# Swapping residues in a nanobody against prefoldin subunit 4: questions and worked answers

The target is prefoldin subunit 4 from Agaricomycetes, possibly a single domain of it. Residues are counted sequentially along each chain.

Target sequence: MNNMRMLAEEEENDDGTEVTWEDQQRINTFSKLNTRLKSIEERLEELKQEKEALDDLSTELELTDEDDSVLYKIGESFLHLPQPRAMRRLEKDQAVLSAQVLELSAGAEQCEKEMKELKVTLYARFGRAINLDE

Starting nanobody, the first baseline: QVQLQESGGGLVQPGGSLRLSCAASGLIFSDYRMSWYRQAPGKERELVATTSSSGKKIQYADSVKGRFTISRDNAKNTVSLQMNSLKPEDTAVYYCNLAEIVGYIVNYYWGQGTQVTVSS

Computed backbone of the complex, before any changes:
């Protein structure tokens, strides 16, 4: 991965700075955080699309008669539920989805914060000899 | 295959009336809510009125309340919009719409639209 690329360029620009074990650990941690962040961002995009679908369904269920049944997805199965029960399950599913979005968003923010701190340290040590933007 | 066909549009003077009709085929009509939307030139499409499958839930846009009446005839597979006290701002293409719920997916079906023009 390009975000793990290092250090040959440092030798051309180095004013006596050597790569320590601690520097290598910071680089490895940055790479792991970047991979995690990209995974979180991909999952968040999926959840946003699912959120849009549930929001559309909520709008249509509000327009559905209370004594009608709807074919609602529960797990991997579809069940006919009375409209009021489908509404309650949809509200529960929306709440679960919102909690997942909040948790992943917090994880992404933490990854970004840690990566920023590592980036500051690594750029202070190596200058432009290191590429952390990929 | 689902088909929606609007009719009843035309040119009318302010204060006049029109009755729009929408015929549906290719589905069990009584299973679906029906709506009328409209789109004026340079504006986004907006909901005008909606009726649930049985007619028990009815909603109107604020701008048409008291002037428009939505009704459905499940025996004839039609939904109608009676438009009274028409104003120039009611000028638009009016679309018939229904929604099909399949699990988490909502499929929308639209007619081709019928023009309503309110002008002196």
């Amino acid at each position: 991965m390009n975000n793990m690329r290092m250090l040959a360029e440092e030798e051309e620009n180095d004013d006596g700075t050597e790569v320590t074990w601690e520097d290598q650990q910071r680089i490895n941690t940055f790479s792991k955080l970047n991979t995690r962040l990209k995974s979180i961002e991909e999952r968040l995009e999926e959840l946003k699309q699912e959120k849009e679908a549930l929001d559309d369904l909520s709008t249509e269920l509000e327009l559905t008669d209370e004594d009608d049944s709807v074919l609602y997805k529960i797990g991997e199965s579809f069940l006919h539920l009375p409209q009021p029960r489908a509404m309650r399950r949809l509200e529960k599913d929306q709440a679960v989805l919102s909690a997942q979005v909040l948790e992943l968003s917090a994880g992404a923010e933490q990854c970004e914060k840690e990566m920023k701190e590592l980036k500051v340290t690594l750029y202070a040590r190596f200058g432009r000899a290191i590429n952390l933007d990929e | 295959q689902v088909q929606l066909q609007e009719s009843g549009g035309g040119l009318v003077q302010p204060g006049g009336s029109l009755r729009l009709s929408c015929a549906a085929s290719g589905l069990i009509f009584s299973d679906y809510r029906m709506s009328w939307y409209r789109q004026a030139p340079g504006k986004e499409r907006e909901l005008v009125a909606t009726t649930s499958s049985s007619g028990k839930k009815i909603q109107y846009a604020d701008s048409v309340k008291g002037r428009f009446t939505i009704s459905r005839d499940n025996a004839k597979n039609t939904v109608s919009l009676q438009m009274n006290s028409l104003k120039p701002e009611d000028t638009a293409v009016y679309y018939c719409n229904l929604a099909e719920i399949v699990g988490y997916i909502v499929n929308y079906y639209w007619g081709q639209g019928t023009q309503v023009t309110v002008s002196s």

Every structure and every binding effect described here is computed from predicted structures; none has been measured.

## Gln59→Phe

Is Gln59→Phe likely to be harmful to binding?

Prediction: No, likely neutral. The baseline stays as it is. Gln59, in CDR2, only grazes the target's Leu63, and Phe59 has no lasting contact with the target at all. Lys57 of the binder also loses its salt bridge with the target's Glu66. A likely reason for the small effect is that position 59 contributes little to begin with, so an aromatic ring there has nothing to replace and finds nothing new.

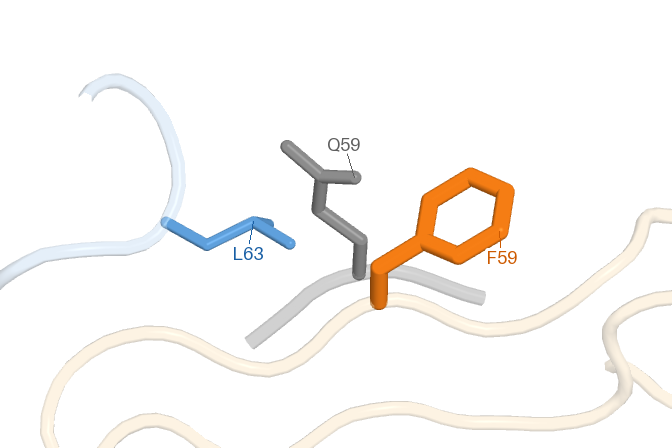
Gln59→Phe in close-up, with the old side chain in gray, the new one in orange and the target's Leu63 in blue. Dashes in these pictures mark polar contacts in a single prediction; the text goes by what most predictions agree on, which may be fewer bonds.

## Ser54→Ala

Judge the Ser54→Ala variant: does binding to the target drop?

Prediction: No, it holds about steady, and the baseline is kept. Ser54, in CDR2, bonds to the target's Asp65 twice over, through its backbone and through its side-chain hydroxyl. Ala54 has no hydroxyl, so only the backbone hydrogen bond remains. The Lys57 salt bridge with Glu66 is missing here too. The surviving backbone bond may be enough to hold this spot, which would make the hydroxyl dispensable.

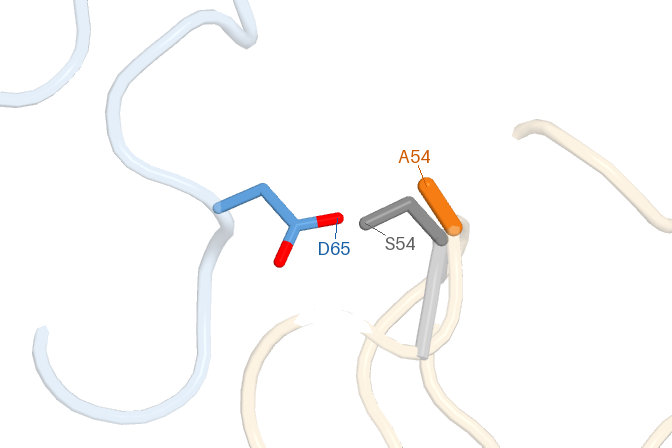
Ser54→Ala in close-up, beside the target's Asp65.

## Ser52→Phe

True or false: Ser52→Phe would cost the binder some of its binding to the target.

Prediction: True, and the loss is large. The baseline stands. Ser52, in CDR2, hydrogen-bonds to the target's Asp65. With Phe52 the model no longer settles on a reliable placement of the binder, so no new contacts can be read. Phe is much larger than Ser and its side chain cannot hydrogen-bond to an acid, which probably makes it a poor neighbor for Asp65.

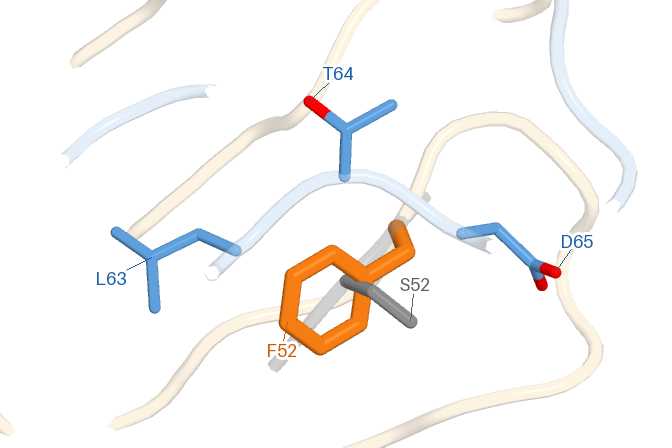
Ser52→Phe in close-up, with the target's Leu63, Thr64 and Asp65.

## Ser52→Glu

Does Ser52→Glu compromise recognition of the target?

Prediction: Yes, recognition is badly compromised, and the baseline is unchanged. The hydrogen bond at stake is again the one from Ser52 to the target's Asp65, and again the predicted placement is too uncertain to show what the new residue touches. Glu brings a negative charge to a negatively charged neighbor, so repulsion is a plausible cause. Uncharged Phe fails here as well, however, so the added bulk may matter too.

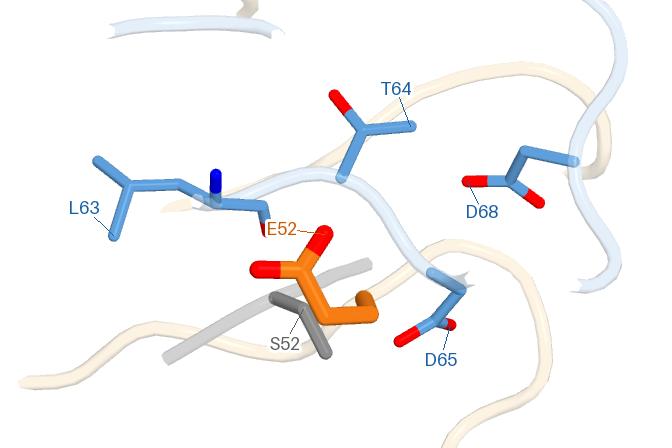
Ser52→Glu in close-up, with the target's Leu63, Thr64, Asp65 and Asp68.

## Thr50→Asp + Lys57→Glu

Will the target be bound less tightly after Thr50→Asp + Lys57→Glu?

Prediction: Yes, far less tightly, so the baseline stays. Both residues are in CDR2. Thr50 makes only slight contact with the target's Leu63. Lys57 does much more: its side chain hydrogen-bonds to the backbone of Glu62 and Thr64, rests against Thr64 and forms a salt bridge with Glu66. No dependable interface is predicted for the double variant. The pair puts two negative charges near an acidic stretch of the target, which likely repels them, but the two swaps cannot be judged separately.

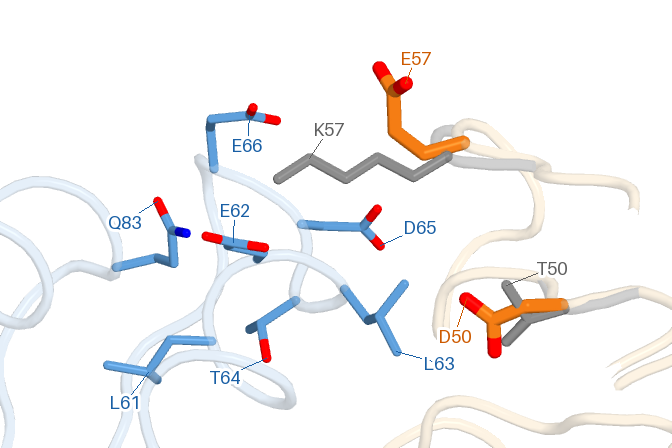
Thr50→Asp + Lys57→Glu, laid onto the earlier design's pose, near target residues including Leu63, Glu62, Thr64 and Glu66.

## Ile101→His

Is Ile101→His likely to be harmful to binding?

Prediction: Yes, likely very harmful. The baseline is retained. Ile101, in CDR3, sits against Leu57 and Glu60 on a helix of the target. Once His replaces it, the binder's position can no longer be predicted with confidence. His is more polar than Ile, so it is probably a weaker partner for a greasy neighbor such as Leu57.

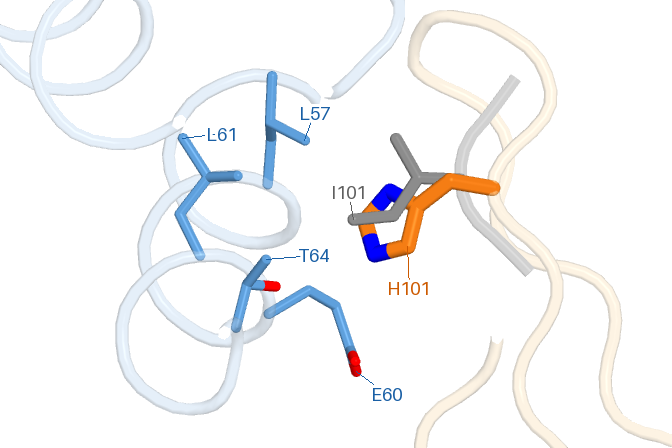
Ile101→His in close-up, with the target's Leu57, Glu60, Leu61 and Thr64.

## Ser52→Arg + Ile101→Arg

Judge the Ser52→Arg + Ile101→Arg variant: does binding to the target drop?

Prediction: Yes, it drops sharply, and the baseline holds its place. The variant gives up the Ser52 hydrogen bond to the target's Asp65 and the Ile101 packing against Leu57 and Glu60. What the two arginines do instead is unclear, because the modelled pose is unreliable. Acids lie near both positions, yet positive charge does not rescue the pair. Size at 52 and lost hydrophobic contact at 101 are both possible causes, and this variant does not separate them.

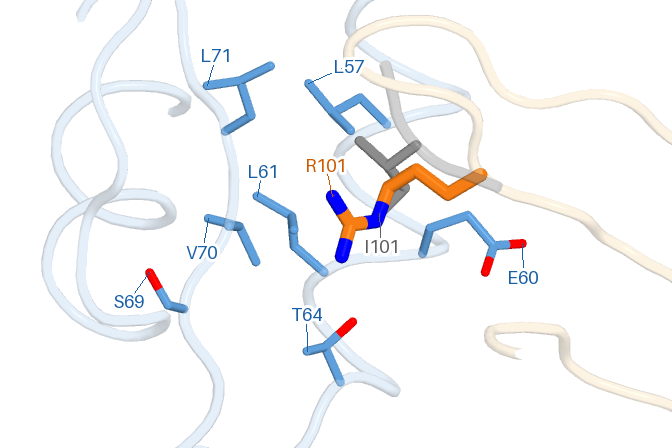
Ile101→Arg, from the double variant, in close-up with target residues including Leu57, Glu60, Leu61 and Val70.

## Lys56→Gln

True or false: Lys56→Gln would cost the binder some of its binding to the target.

Prediction: False; binding is retained at about the same level. The baseline does not change. Lys56, in CDR2, forms a salt bridge with the target's Asp67. Gln56 carries no charge and cannot do so; it lies against Asp65 instead. Lys57 again loses its salt bridge with Glu66. The new contact with Asp65 may partly make up for the lost charge pairing.

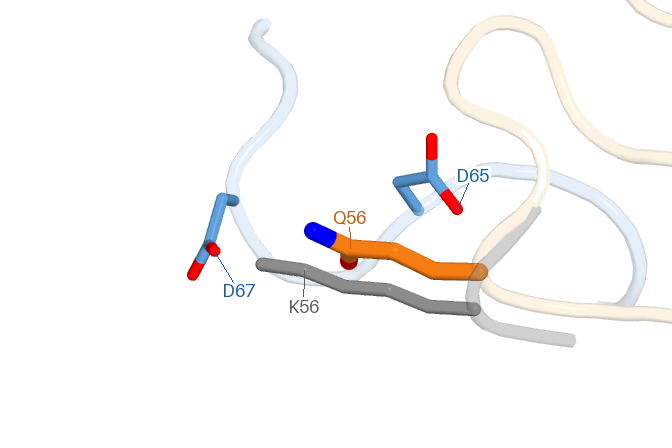
Lys56→Gln in close-up, with the target's Asp65 and Asp67.

## Gln59→Tyr

Does Gln59→Tyr compromise recognition of the target?

Prediction: No, recognition is essentially unaffected, and the baseline carries on. Like Phe at this position, Tyr59 gives up the slight touch on the target's Leu63 and gains no stable contact. The Lys57 salt bridge with Glu66 is lost as well. Adding a hydroxyl to the ring makes no visible difference, which fits a position at the margin of the interface.

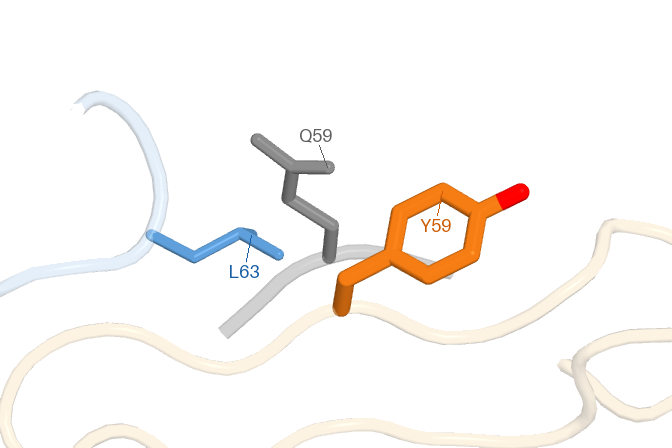
Gln59→Tyr in close-up, beside the target's Leu63.

## Tyr32→Asn

Will the target be bound less tightly after Tyr32→Asn?

Prediction: No, about equally tightly. The baseline remains. Tyr32 is in CDR1 but has no steady contact with the target, and neither does Asn32. The one listed change is elsewhere, the loss of the Lys57 salt bridge with Glu66. Replacing a large aromatic residue with a small polar one probably matters little where neither meets the target.

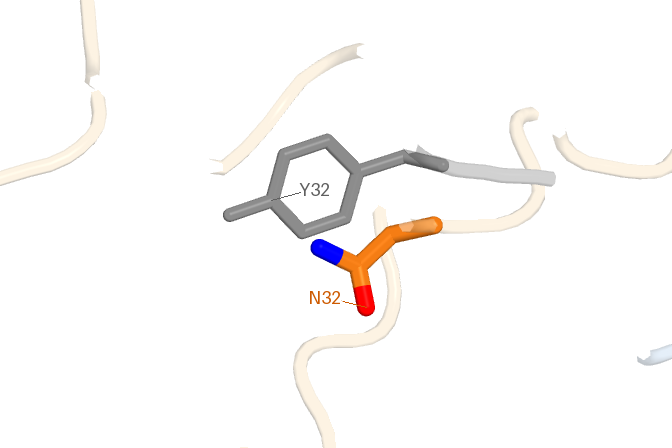
Tyr32→Asn in close-up, where no target residue is near enough to be drawn.

## Ser53→Phe

Is Ser53→Phe likely to be harmful to binding?

Prediction: No, likely beneficial. Phe53 is carried forward in a new baseline. Ser53, in CDR2, hydrogen-bonds to the target's Asp65 and Asp68, while Phe53 keeps only a backbone hydrogen bond to Asp68. Nearby, the binder's Asp31 now rests against Asp68, despite their like charges, and pairs backbone to backbone with Ser69. Other contacts disappear: the Ser54 backbone bond to Asp65, the Tyr108 hydrogen bond to Glu60 and the Lys57 salt bridge with Glu66. The phenyl ring has no listed contact of its own, so the contacts do not fully explain the gain.

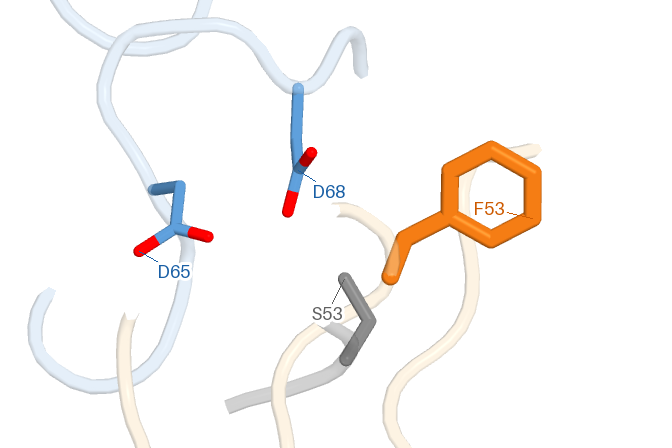
Ser53→Phe in close-up, with the target's Asp65 and Asp68.

## Ser30→Thr + Arg33→Ser

Judge the Ser30→Thr + Arg33→Ser variant: does binding to the target drop?

Prediction: Yes, it drops a great deal, and the baseline with Phe53 stays. Both positions are in CDR1. The Ser30 side chain hydrogen-bonds to the backbone of the target's Leu71, and Thr30 has no steady contact. Arg33 forms a salt bridge with Glu60 and packs against Leu63; Ser33 manages only a hydrogen bond to Glu60. Asp31 also loses its contacts with Asp68 and Ser69. New packing by Lys57, Ala99 and Val106 does not compensate. Losing the positive charge opposite Glu60 is a likely contributor, though the two swaps are not separated.

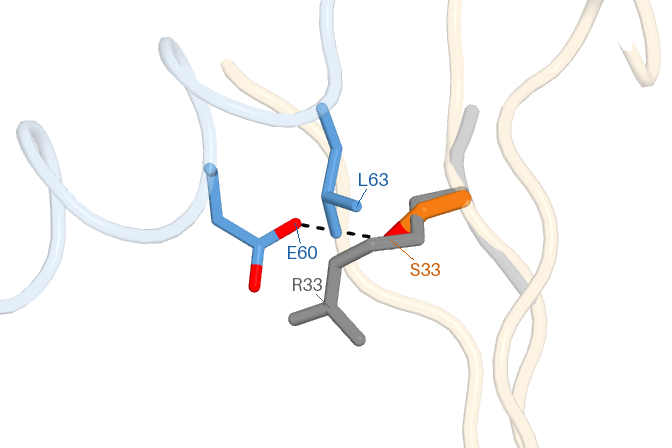
Arg33→Ser, from the double variant, with the old binder laid onto the new pose beside the target's Glu60 and Leu63.

## Ser30→Met + Arg33→Gln

True or false: Ser30→Met + Arg33→Gln would cost the binder some of its binding to the target.

Prediction: True, and much of it is lost. The baseline is untouched. The same contacts are at risk as before: Ser30 with the backbone of Leu71, and Arg33 with Glu60 and Leu63. This time the model offers no trustworthy pose, so the new contacts are unknown. Gln is longer than Ser but equally uncharged, so neither can form the salt bridge with Glu60. That is consistent with a need for charge at 33, although Met30 may share the blame.

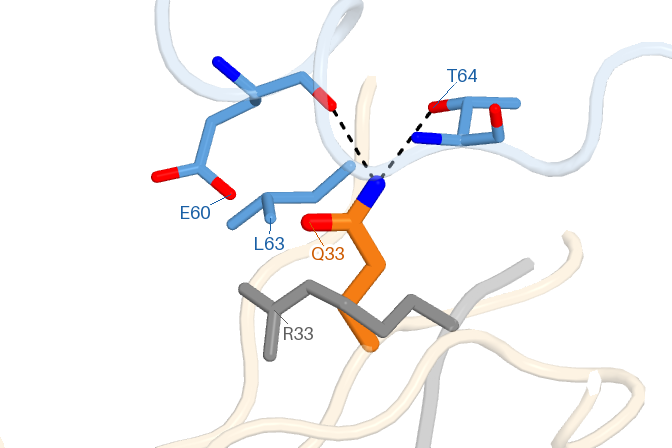
Arg33→Gln, from the double variant, in close-up with the target's Glu60, Leu63 and Thr64.

## Ile101→Leu + Tyr108→His

Does Ile101→Leu + Tyr108→His compromise recognition of the target?

Prediction: Yes, recognition is severely compromised, and the baseline persists. In the current baseline Ile101 packs against the target's Leu57, Glu60, Leu61 and Val70, whereas Tyr108, also in CDR3, has only a faint contact with Glu60. The variant's pose is too uncertain to interpret. Leu is as hydrophobic as Ile but differently shaped, so the pocket may be sensitive to shape. The contacts cannot show whether that or His108 is responsible.

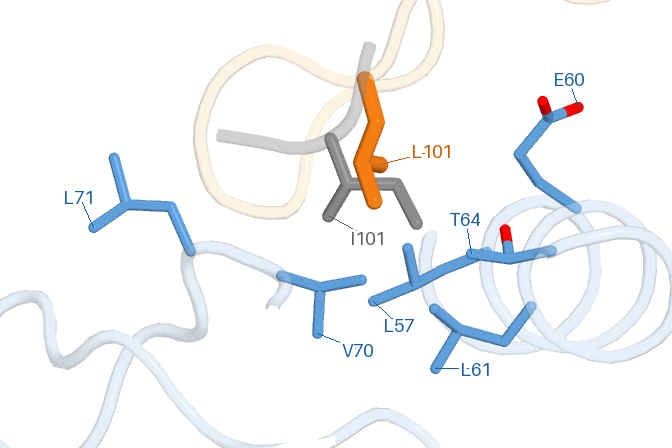
Ile101→Leu, from the double variant, in close-up with target residues including Leu57, Glu60, Leu61 and Val70.

## Tyr108→Arg

Will the target be bound less tightly after Tyr108→Arg?

Prediction: No, more tightly. Arg108 joins Phe53 in the new baseline. Where Tyr108 hardly meets Glu60, Arg108 forms salt bridges with both Asp56 and Glu60 on the target's helix. Lys57 also gains packing on Leu63, and Val106 on Asp56. The likely reason is simple: a positive side chain suits a position facing two acids.

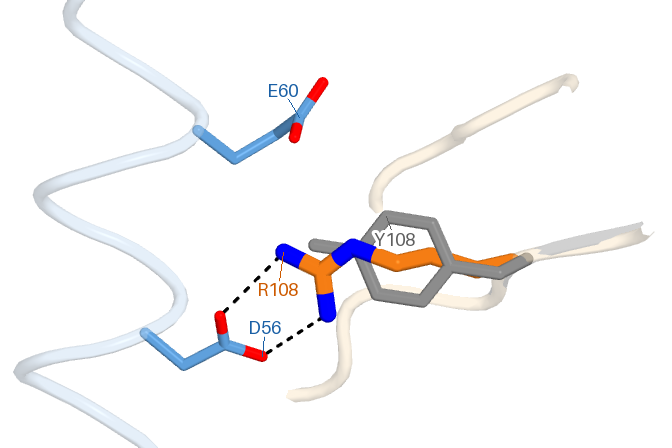
Tyr108→Arg in close-up, with the target's Asp56 and Glu60.

## Lys56→Arg + Tyr104→Leu

Is Lys56→Arg + Tyr104→Leu likely to be harmful to binding?

Prediction: No, likely beneficial, and both swaps enter the baseline. Lys56 has a salt bridge with the target's Asp67 and packs on Asp65; Arg56 forms salt bridges with both acids and packs on Asp67. In CDR3, Leu104 keeps the contacts Tyr104 has with Leu54, Tyr72 and Lys73. Ser30 loses its packing on Val70. The extra charge pairing at 56 may help, but the swaps arrive together, so the gain cannot be assigned to either.

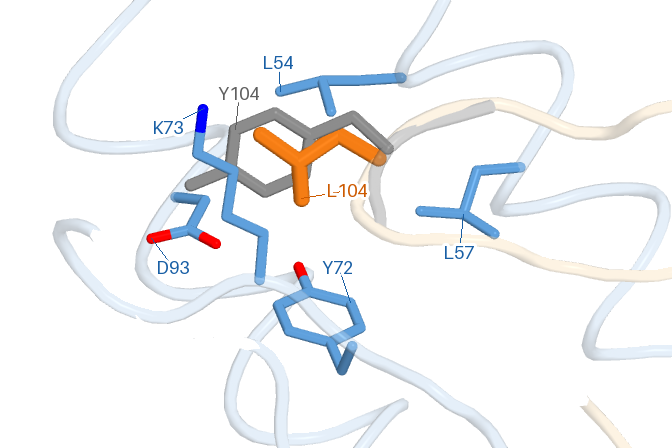
Tyr104→Leu, from the double variant, in close-up with target residues including Leu54, Tyr72 and Lys73.

## Arg108→Phe

Judge the Arg108→Phe variant: does binding to the target drop?

Prediction: Yes, it drops, and the baseline keeps Arg108. The salt bridges with the target's Asp56 and Glu60 vanish, leaving Phe108 with a marginal touch on Glu60. Val106 also loses its packing on Asp56. An uncharged ring cannot pair with the two acids, which probably accounts for the loss.

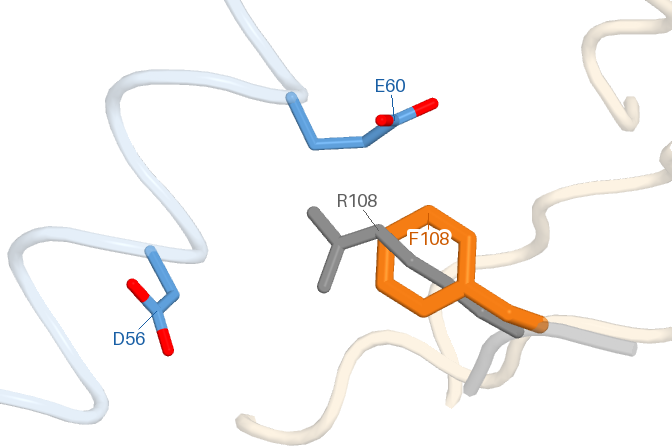
Arg108→Phe in close-up, with the target's Asp56 and Glu60.

## The best design and what this target wants

The best design carries Ser53→Phe, Lys56→Arg, Tyr104→Leu and Tyr108→Arg. It is predicted to bind far better than the starting nanobody, with a confidently modelled interface.

Best design: QVQLQESGGGLVQPGGSLRLSCAASGLIFSDYRMSWYRQAPGKERELVATTSFSGRKIQYADSVKGRFTISRDNAKNTVSLQMNSLKPEDTAVYYCNLAEIVGLIVNRYWGQGTQVTVSS

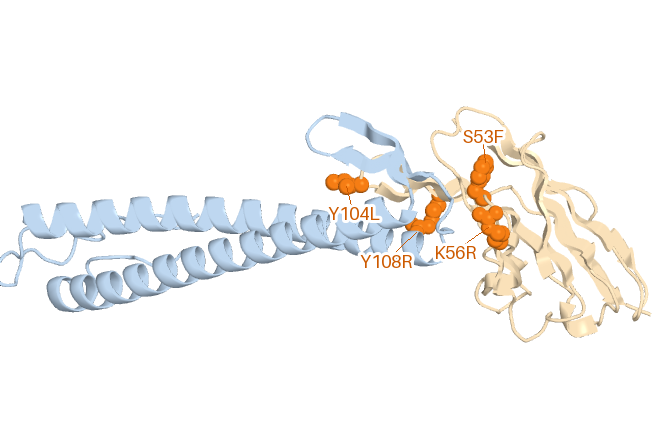
The whole complex, with the target in pale blue, the binder in pale orange and the side chains that differ from the start as orange spheres.

The predictions favor positive charge placed opposite the target's acids. Position 108 gives the clearest case: Arg, facing Asp56 and Glu60, is favored over both Tyr and Phe. Arg33, which pairs with Glu60, also looks worth keeping, though both variants that remove it change Ser30 as well. At 56, Arg pairs with Asp65 and Asp67 in the best design, but its benefit is not isolated, and Gln is tolerated in the starting design.

Hydrophobic contact matters alongside charge. Ile101 is best left alone: His is strongly disfavored there, and Arg and Leu fail in combination with other swaps. Leu at 104 keeps the packing on Leu54, Tyr72 and Lys73.

Position 52 favors a small polar residue near Asp65; Phe and Glu each fail there, and Arg fails alongside a second swap. Next door, at 53, Phe is favored for reasons the contacts leave partly open. Lys57 holds the backbone of Glu62 in the best design, and the one variant that reverses its charge, together with Thr50→Asp, fares badly. Its salt bridge with Glu66 seems dispensable, since several variants lose it without a predicted penalty.

Positions 32 and 59 offer little leverage in the swaps tried, and Ser54 tolerates losing its hydroxyl. The main things to avoid are negative charge beside the acidic loop, bulk at 52, and loss of the positive charges that face the helix.